# Fitting a nanobody to a mixed surface on MlaB

How does a binder cover an oily patch that has charges at its edge? This site on the ABC-type transporter Mla MlaB component from Streptomyces sets helical leucines and valines beside an arginine, an aspartate and a short loop. Burying hydrocarbon is generally rewarding, while burying an unpaired charge is costly.

All structures and outcomes here come from a predictive model, not measurement, and real binding may differ.

Target: MSPEPARPRPAAAAPVPAGPRLDVYPLTGRRGFRAAGEVSLPTRVIWERALERAVREGEDVYYLELSALTFVDVAGAGVLADAARSLGEGRRLVLHRPPGSLPRVLDLLWPGLAGIEVSAS

Starting nanobody: QVQLAETGGGLVQPGGARTLSCAASESIALYLEMGWYRQAPGKPRELVAEINFRGKIKYGDSLKGRFTISRDNAANTVNLQMNNLAPEDTALYYCNALFIENGRILDYWGQGTQVTVSS

Here is the predicted structure of the unmutated complex.
């Protein structure tokens, strides 16, 4: 039996709260991504990069599977609206099962926004 | 936090009228949208009427033009005028408000006020 040398205990750091997270996965079999978690300031860059890729990829339909989003802030809705405006004619983003507040906020703050379709199924 | 208080419910005869009022603890100019929903026993909650911050109004499909929503900025209330009430209008009526606070999208509900249309 070997005693381990005594180590001073580090001062207990306050637990770092698990911050908001956002995971983005490419879909299989179609152009699009699935997003899971929270769209907020700490995850904004992840969300922005995903939507920048959606705009660049040049398909007439780009699919966003959003059933695992738990939260979207107003700035995150704005990133989505800006992506939709950056699409060319005849292109659209299809939002599959978004949080219910997201389509409401889009209709209220970006009325008449082209380039977004909401899928109930 | 935000509080919504409904008044104006009660018992009413068929063909009668009622005005429901929703008083808000914050200025109603802060809300993106306010409205009225109802829930009858055994049925899902359904939209009755809503008015958004631009003044655009939407009514539920089943109301047959009998209900009118309005806002009163001076009283800080959103009101629902209900006319020609029928037994199918018996329900618990809820006020709802959607707004933004610190970048968050928030959805608030009142406690509800009962409207009962008796034969």
């Amino acid at each position: 039996m070997s005693p381990e040398p005594a180590r001073p205990r580090p001062a207990a750091a306050a637990p770092v709260p698990a911050g908001p997270r956002l995971d983005v996965y490419p879909l299989t079999g179609r152009r699009g991504f699935r997003a899971a978690g929270e769209v907020s300031l700490p995850t904004r860059v992840i969300w922005e990069r995903a939507l920048e890729r959606a705009v660049r990829e040049g398909e007439d339909v780009y699919y966003l599977e959003l059933s695992a989003l738990t939260f979207v802030d107003v700035a995150g809705a704005g990133v989505l609206a800006d992506a939709a405006r950056s699409l060319g004619e005849g292109r659209r983003l299809v939002l599959h099962r978004p949080p219910g507040s997201l389509p409401r906020v889009l209709d209220l703050l970006w009325p008449g926004l082209a380039g977004i379709e909401v899928s109930a199924s | 936090q935000v509080q919504l208080a409904e008044t104006g419910g009660g018992l009413v005869q068929p063909g009668g009228a009622r005005t429901l009022s929703c008083a808000a603890s914050e200025s109603i100019a802060l809300y993106l949208e306010m409205g009225w929903y109802r829930q009858a026993p055994g049925k899902p909650r359904e939209l009755v009427a809503e008015i958004n911050f631009r003044g655009k109004i939407k009514y539920g499909d089943s109301l047959k033009g009998r209900f009118t929503i309005s806002r009163d900025n001076a009283a800080n209330t959103v009101n629902l005028q209900m006319n020609n009430l029928a037994p199918e209008d018996t329900a618990l009526y809820y006020c709802n408000a959607l707004f933004i606070e610190n970048g968050r999208i928030l959805d608030y509900w009142g406690q509800g006020t009962q409207v009962t249309v008796s034969s």

Numbering is sequential along each chain, with no antibody scheme. Both proteins have an Arg104 and an Asp107.

Initially, the binder's CDR1 and CDR2 loops cover target Leu108 and Leu109, while CDR3 reaches target Phe71, Asp73, Val74 and Val105. Binder Glu33 and Asp107 both pair with target Arg104. Each round mutates the parent sequence, the best design so far, and is compared with it.

## Round 1: glycine 103 to leucine, aspartate 107 to phenylalanine

Q: What do two hydrophobic mutations in CDR3 do?

A: The predicted effect is negative. In the parent sequence, binder Gly103 makes a backbone hydrogen bond with target Val74, and binder Asp107 a salt bridge with target Arg104. Phenylalanine cannot form that bridge, though the variant's placement is too uncertain to show its contacts.

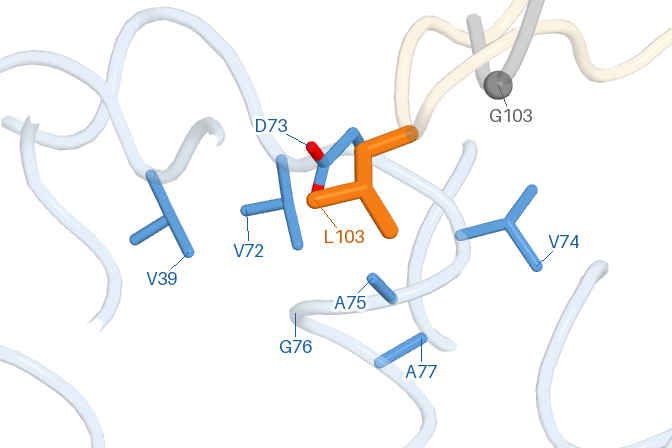
Glycine 103 to leucine, overlaid on the parent pose near target Asp73 and Val74, with the old residue gray, the new orange and the target blue. The close-ups each come from a single predicted structure, whose polar contacts are dashed; a bond that most other predictions lack is treated as absent in the text.

## Round 2: asparagine 96 to aspartate, glycine 103 to valine

Q: How does CDR3 take an extra acid and a branched side chain?

A: It ranks worse, with no reliable docking. Binder Asn96 originally just grazes target Arg104. Valine may restrict the backbone shape that lets Gly103 bond to target Val74, but either mutation could be responsible.

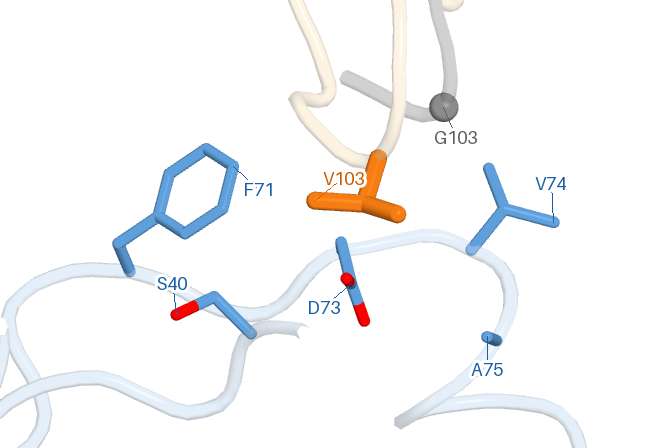
Glycine 103 to valine, overlaid on the parent pose near target Asp73 and Val74.

## Round 3: asparagine 52 to glutamine, leucine 98 to lysine

Q: What about a longer amide in CDR2 and a positive charge in CDR3?

A: The calculation disfavors them and settles on no clear pose. Binder Asn52 normally rests on target Leu108, and Leu98 on target Arg104, which a lysine might repel.

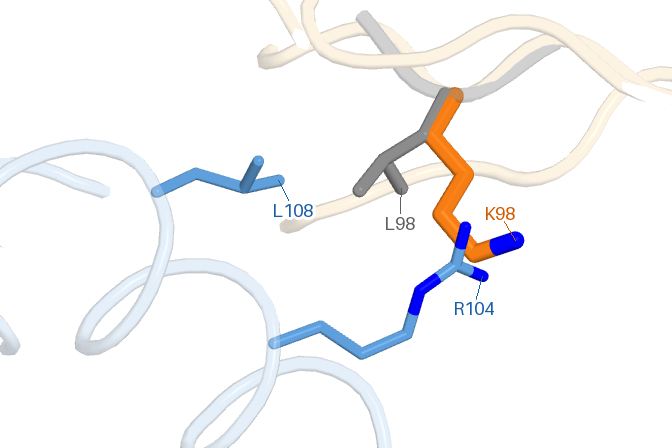
Leucine 98 to lysine, superimposed on the parent pose beside target Arg104 and Leu108.

## Round 4: phenylalanine 53 to tryptophan, glycine 103 to tryptophan

Q: What happens with a tryptophan in both CDR2 and CDR3?

A: The pair is computed to be unfavorable. Larger rings might disturb binder Phe53's fit against target Leu109 or Gly103's bond to target Val74. The new contacts are unresolved.

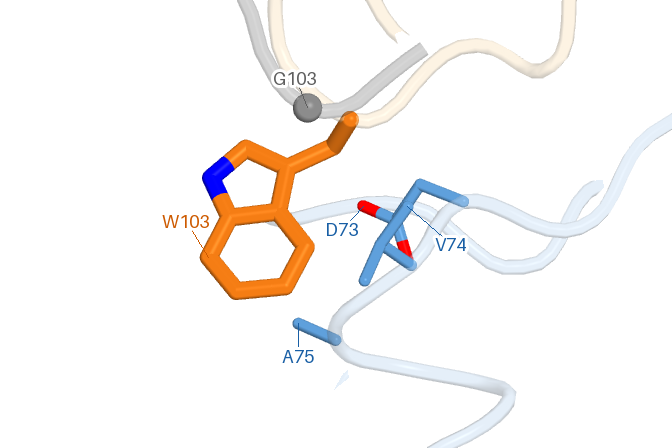
Glycine 103 to tryptophan, overlaid on the parent pose by target Asp73, Val74 and Ala75.

## Round 5: leucine 98 to tyrosine, isoleucine 100 to leucine

Q: How does reshaping two hydrophobic CDR3 residues play out?

A: The variant ranks worse and cannot be placed reliably. Binder Leu98 and Ile100 start against target Arg104 and Val74, respectively. Both replacements remain largely hydrophobic, so shape may matter here.

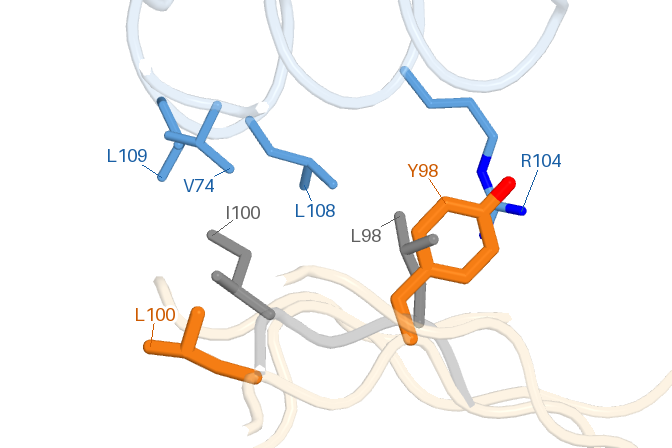
Leucine 98 to tyrosine and isoleucine 100 to leucine, overlaid on the parent pose near target Val74 and Arg104.

## Round 6: leucine 98 to isoleucine, glycine 103 to tryptophan

Q: What if a subtle CDR3 mutation accompanies a drastic one?

A: The predicted effect is negative. Whether the contacts with target Arg104 and Val74 survive is unclear. Every variant replacing binder Gly103 has lost ground, suggesting a preference for glycine, although each carries a second mutation.

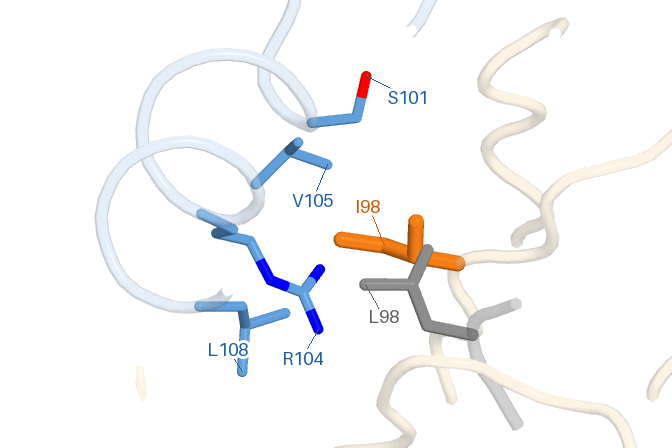
Leucine 98 to isoleucine, with target Ser101, Arg104 and Val105.

## Round 7: leucine 32 to phenylalanine, phenylalanine 53 to tryptophan

Q: How do bigger aromatic groups fare in CDR1 and CDR2?

A: They are disfavored by the calculation. Binder Leu32 and Phe53 already lie against target Leu108 and Leu109, respectively. Extra bulk may crowd that patch, but no dependable structure confirms this.

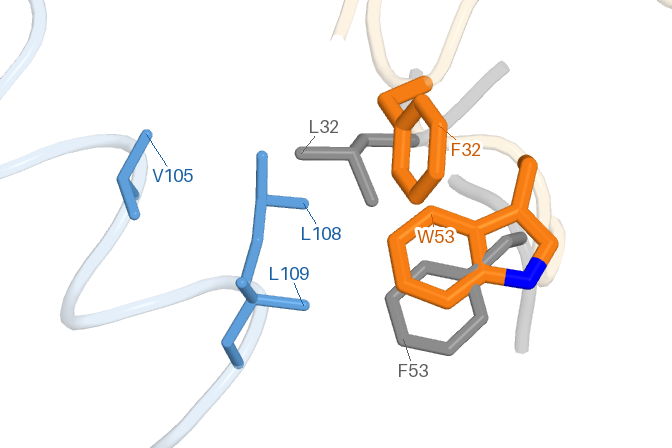
Leucine 32 to phenylalanine and phenylalanine 53 to tryptophan, with target Leu108 and Leu109.

## Round 8: leucine 32 to glutamine, leucine 98 to phenylalanine

Q: What follows when one leucine turns polar and another aromatic?

A: The design ranks worse. The mutations alter the binder's packing partners for target Leu108 and Arg104. With the new arrangement uncertain, the contacts cannot say which matters.

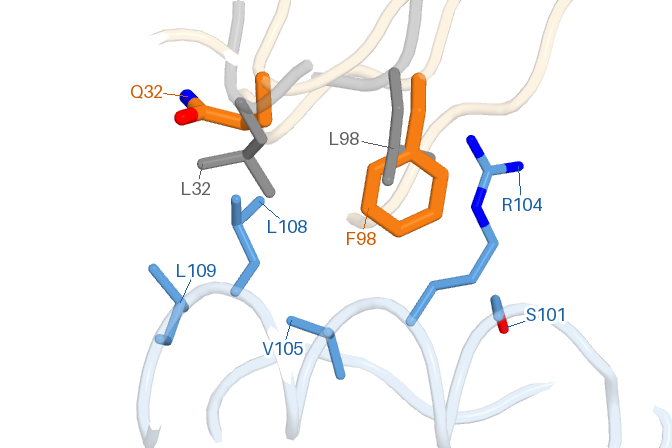
Leucine 32 to glutamine and leucine 98 to phenylalanine, with target Arg104 and Leu108.

## Round 9: arginine 54 to glutamine, leucine 98 to arginine

Q: What does moving a positive charge from CDR2 to CDR3 do?

A: It is computed to be unfavorable, and the docking becomes unclear. Binder Arg54 originally hydrogen bonds to the backbone of target Leu108. Arginine at binder position 98, like lysine, could repel target Arg104.

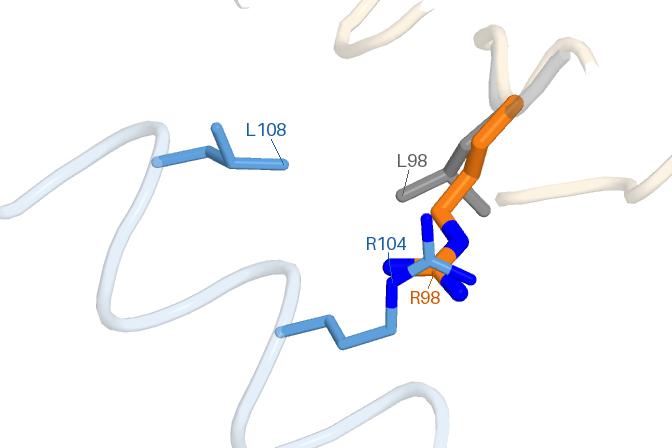
Leucine 98 to arginine, superimposed on the parent pose beside target Arg104 and Leu108.

## Round 10: leucine 98 to glutamate, arginine 104 to serine

Q: And if CDR3 becomes more negative?

A: The calculation disfavors this too. Glutamate could in principle pair with target Arg104, but no trustworthy pose emerges. Giving up leucine's packing there, or binder Arg104's contact with target Phe71, may be the cost.

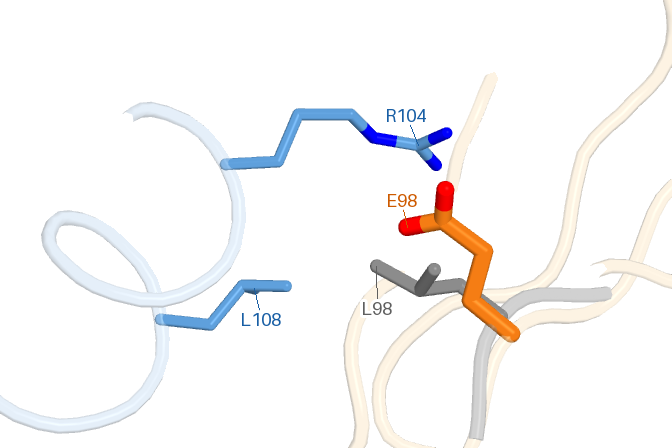
Leucine 98 to glutamate, overlaid on the parent pose beside target Arg104 and Leu108.

## Round 11: isoleucine 100 to methionine

Q: How does a lone, flexible methionine do in CDR3?

A: It ranks worse, and its placement is uncertain. Binder Ile100 sits against target Val74, and in this sequence context its stiffer, branched shape may fit better.

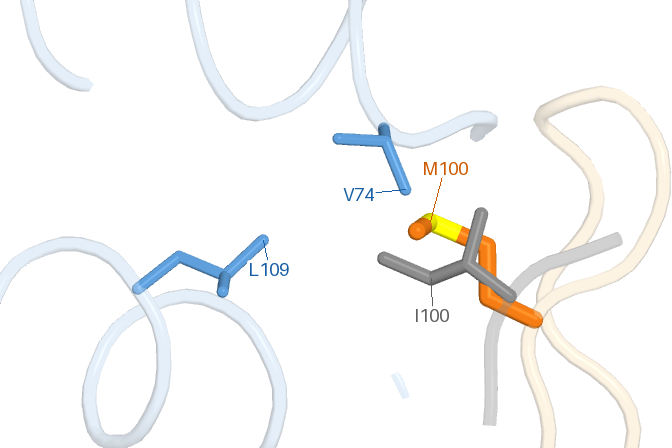
Isoleucine 100 to methionine, with target Val74 and Leu109.

## Round 12: glutamate 33 to glutamine, arginine 54 to methionine

Q: What comes of neutralizing one charge each in CDR1 and CDR2?

A: The predicted effect is negative, so the starting design remains the parent sequence. Glutamine cannot reproduce binder Glu33's salt bridge to target Arg104, nor methionine Arg54's hydrogen bond to target Leu108. Neither loss is isolated, and the pose is unresolved.

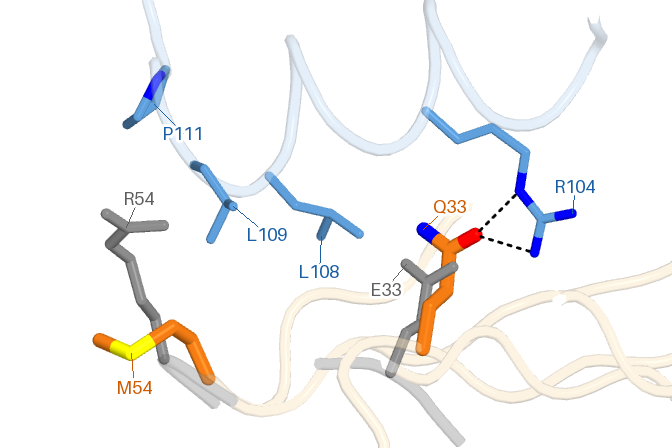
Glutamate 33 to glutamine and arginine 54 to methionine, with target Arg104 and Leu108.

## Round 13: alanine 29 to proline, leucine 32 to serine

Q: How does CDR1 respond to a rigid residue and a small polar one?

A: The predicted effect is positive, and both mutations are kept. Binder position 29 has no stable target contact before or after, and Ser32 only brushes target Leu108, where leucine rested.

Elsewhere, binder Tyr31 and Ile100 gain contact with target Leu109, and Glu50 forms a salt bridge with target Arg104. Packing is lost between binder Glu33 and target Leu108, binder Phe53 and target Leu109, and binder Arg104 and target Phe71. The benefit plausibly comes from this resettling, though neither mutation can claim it alone.

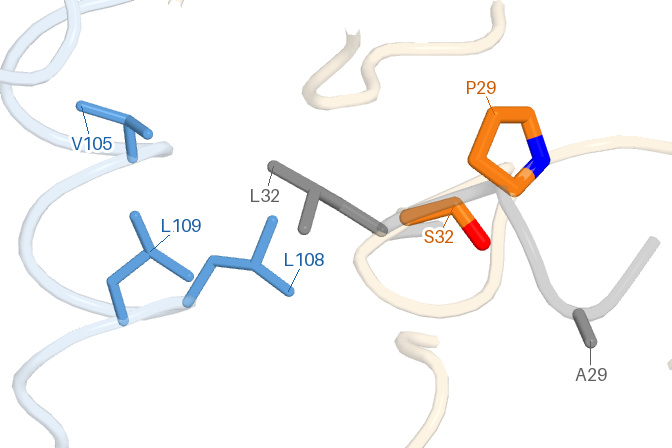
Alanine 29 to proline and leucine 32 to serine, with target Val105, Leu108 and Leu109.

## Round 14: glutamate 33 to serine

Q: What happens when this CDR1 acid becomes small and neutral?

A: The calculation favors it, and it joins the parent sequence. Binder Glu33 pairs with target Arg104 but also sits near the negative target Asp107. Serine only skims target Arg104 and Leu108. Relieving repulsion may outweigh the lost bridge, especially with binder Glu50 now engaging that arginine.

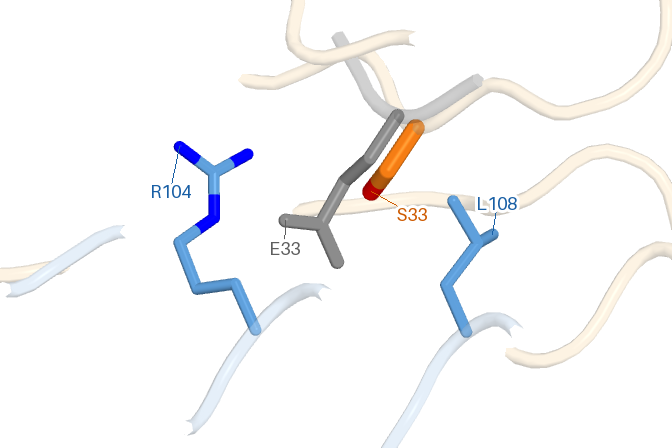
Glutamate 33 to serine, with target Arg104 and Leu108.

## Round 15: tyrosine 31 to proline, isoleucine 100 to methionine

Q: What does another CDR1 proline do alongside methionine in CDR3?

A: The pair ranks better and is carried forward. Binder Pro31 touches target Leu108 as well as tyrosine's partner, Leu109. Met100 keeps isoleucine's contacts with target Val74, Val105 and Leu109 and adds Leu108. Binder Arg54 loses its hydrogen bond to target Leu108 and its contact with target Pro111.

Broader hydrophobic coverage may compensate. Methionine alone ranks worse in round 11, so either its value depends on its surroundings or proline supplies the gain.

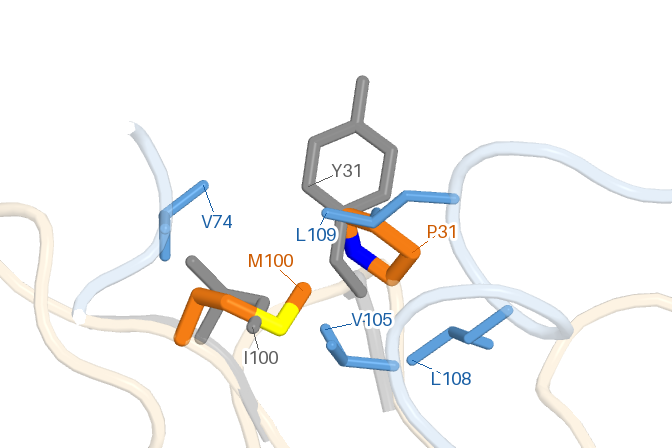
Tyrosine 31 to proline and isoleucine 100 to methionine, with target Val74, Val105, Leu108 and Leu109.

## Round 16: leucine 98 to isoleucine, aspartate 107 to glutamate

Q: How do two conservative CDR3 mutations fare?

A: The predicted effect is about neutral, and neither is kept. Binder Ile98 retains contact with target Ser101 and Arg104 and adds Val105, while Glu107 preserves the salt bridge to target Arg104. Binder Arg104, back against target Phe71 in the parent sequence, loses that contact, perhaps offsetting the addition.

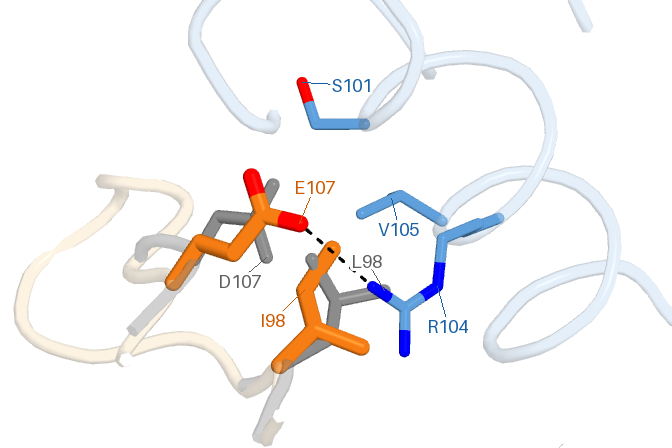
Leucine 98 to isoleucine and aspartate 107 to glutamate, with target Ser101, Arg104 and Val105.

## Round 17: glutamate 50 to tryptophan

Q: What if a large aromatic replaces this CDR2 acid?

A: It is computed to be unfavorable and is dropped. Binder Glu50's salt bridge with target Arg104 gives way to a ring against target Asp107, probably a poor partner for a charge. Binder Arg54 regains its bond to the backbone of target Leu108, but binder Ile105 loses contact with target Val74.

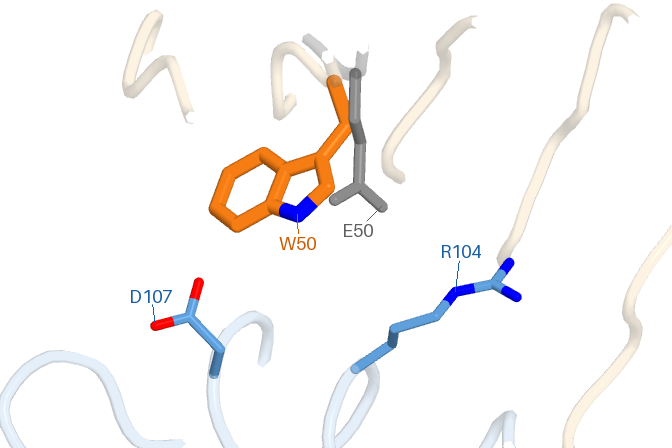
Glutamate 50 to tryptophan, with target Arg104 and Asp107.

## The resulting design

The best design comes from round 15 and carries Pro29, Pro31, Ser32, Ser33 and Met100. It ranks far better than the start, with moderate confidence in its predicted interface.

Final nanobody: QVQLAETGGGLVQPGGARTLSCAASESIPLPSSMGWYRQAPGKPRELVAEINFRGKIKYGDSLKGRFTISRDNAANTVNLQMNNLAPEDTALYYCNALFMENGRILDYWGQGTQVTVSS

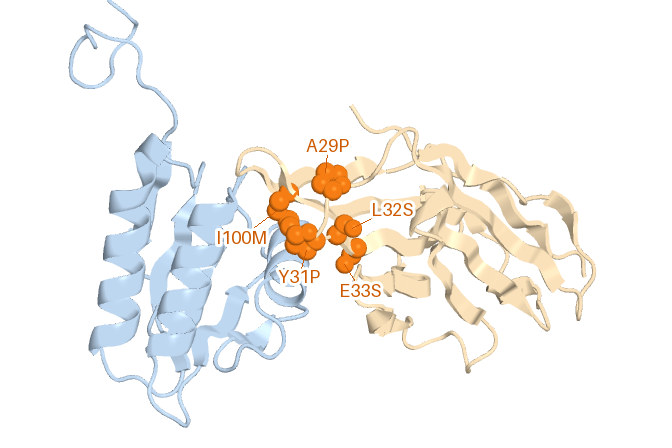
The final complex, with the target pale blue, the binder pale orange and side chains that differ from the start as orange spheres.

## What this target wants

The predictions favor hydrophobic cover for target Val74, Val105, Leu108 and Leu109, supplied by binder Pro31, Phe53, Met100 and Ile105, with Asn52 alongside. Binder position 98 suits leucine or perhaps isoleucine, and glycine appears preferred at 103, bonding backbone to backbone with target Val74.

They also favor well-placed charges. Target Arg104 takes acids at binder positions 50 and 107 plus a hydrogen bond from Asn96, while target Asp107 pairs with binder Lys56. Small serines suit binder positions 32 and 33.

The clearest things to avoid in the binder are an acid at 33 close to target Asp107 and tryptophan in place of Glu50. Paired mutations argue more tentatively against charged or aromatic residues at 98, tryptophan at 53 and added bulk at 103.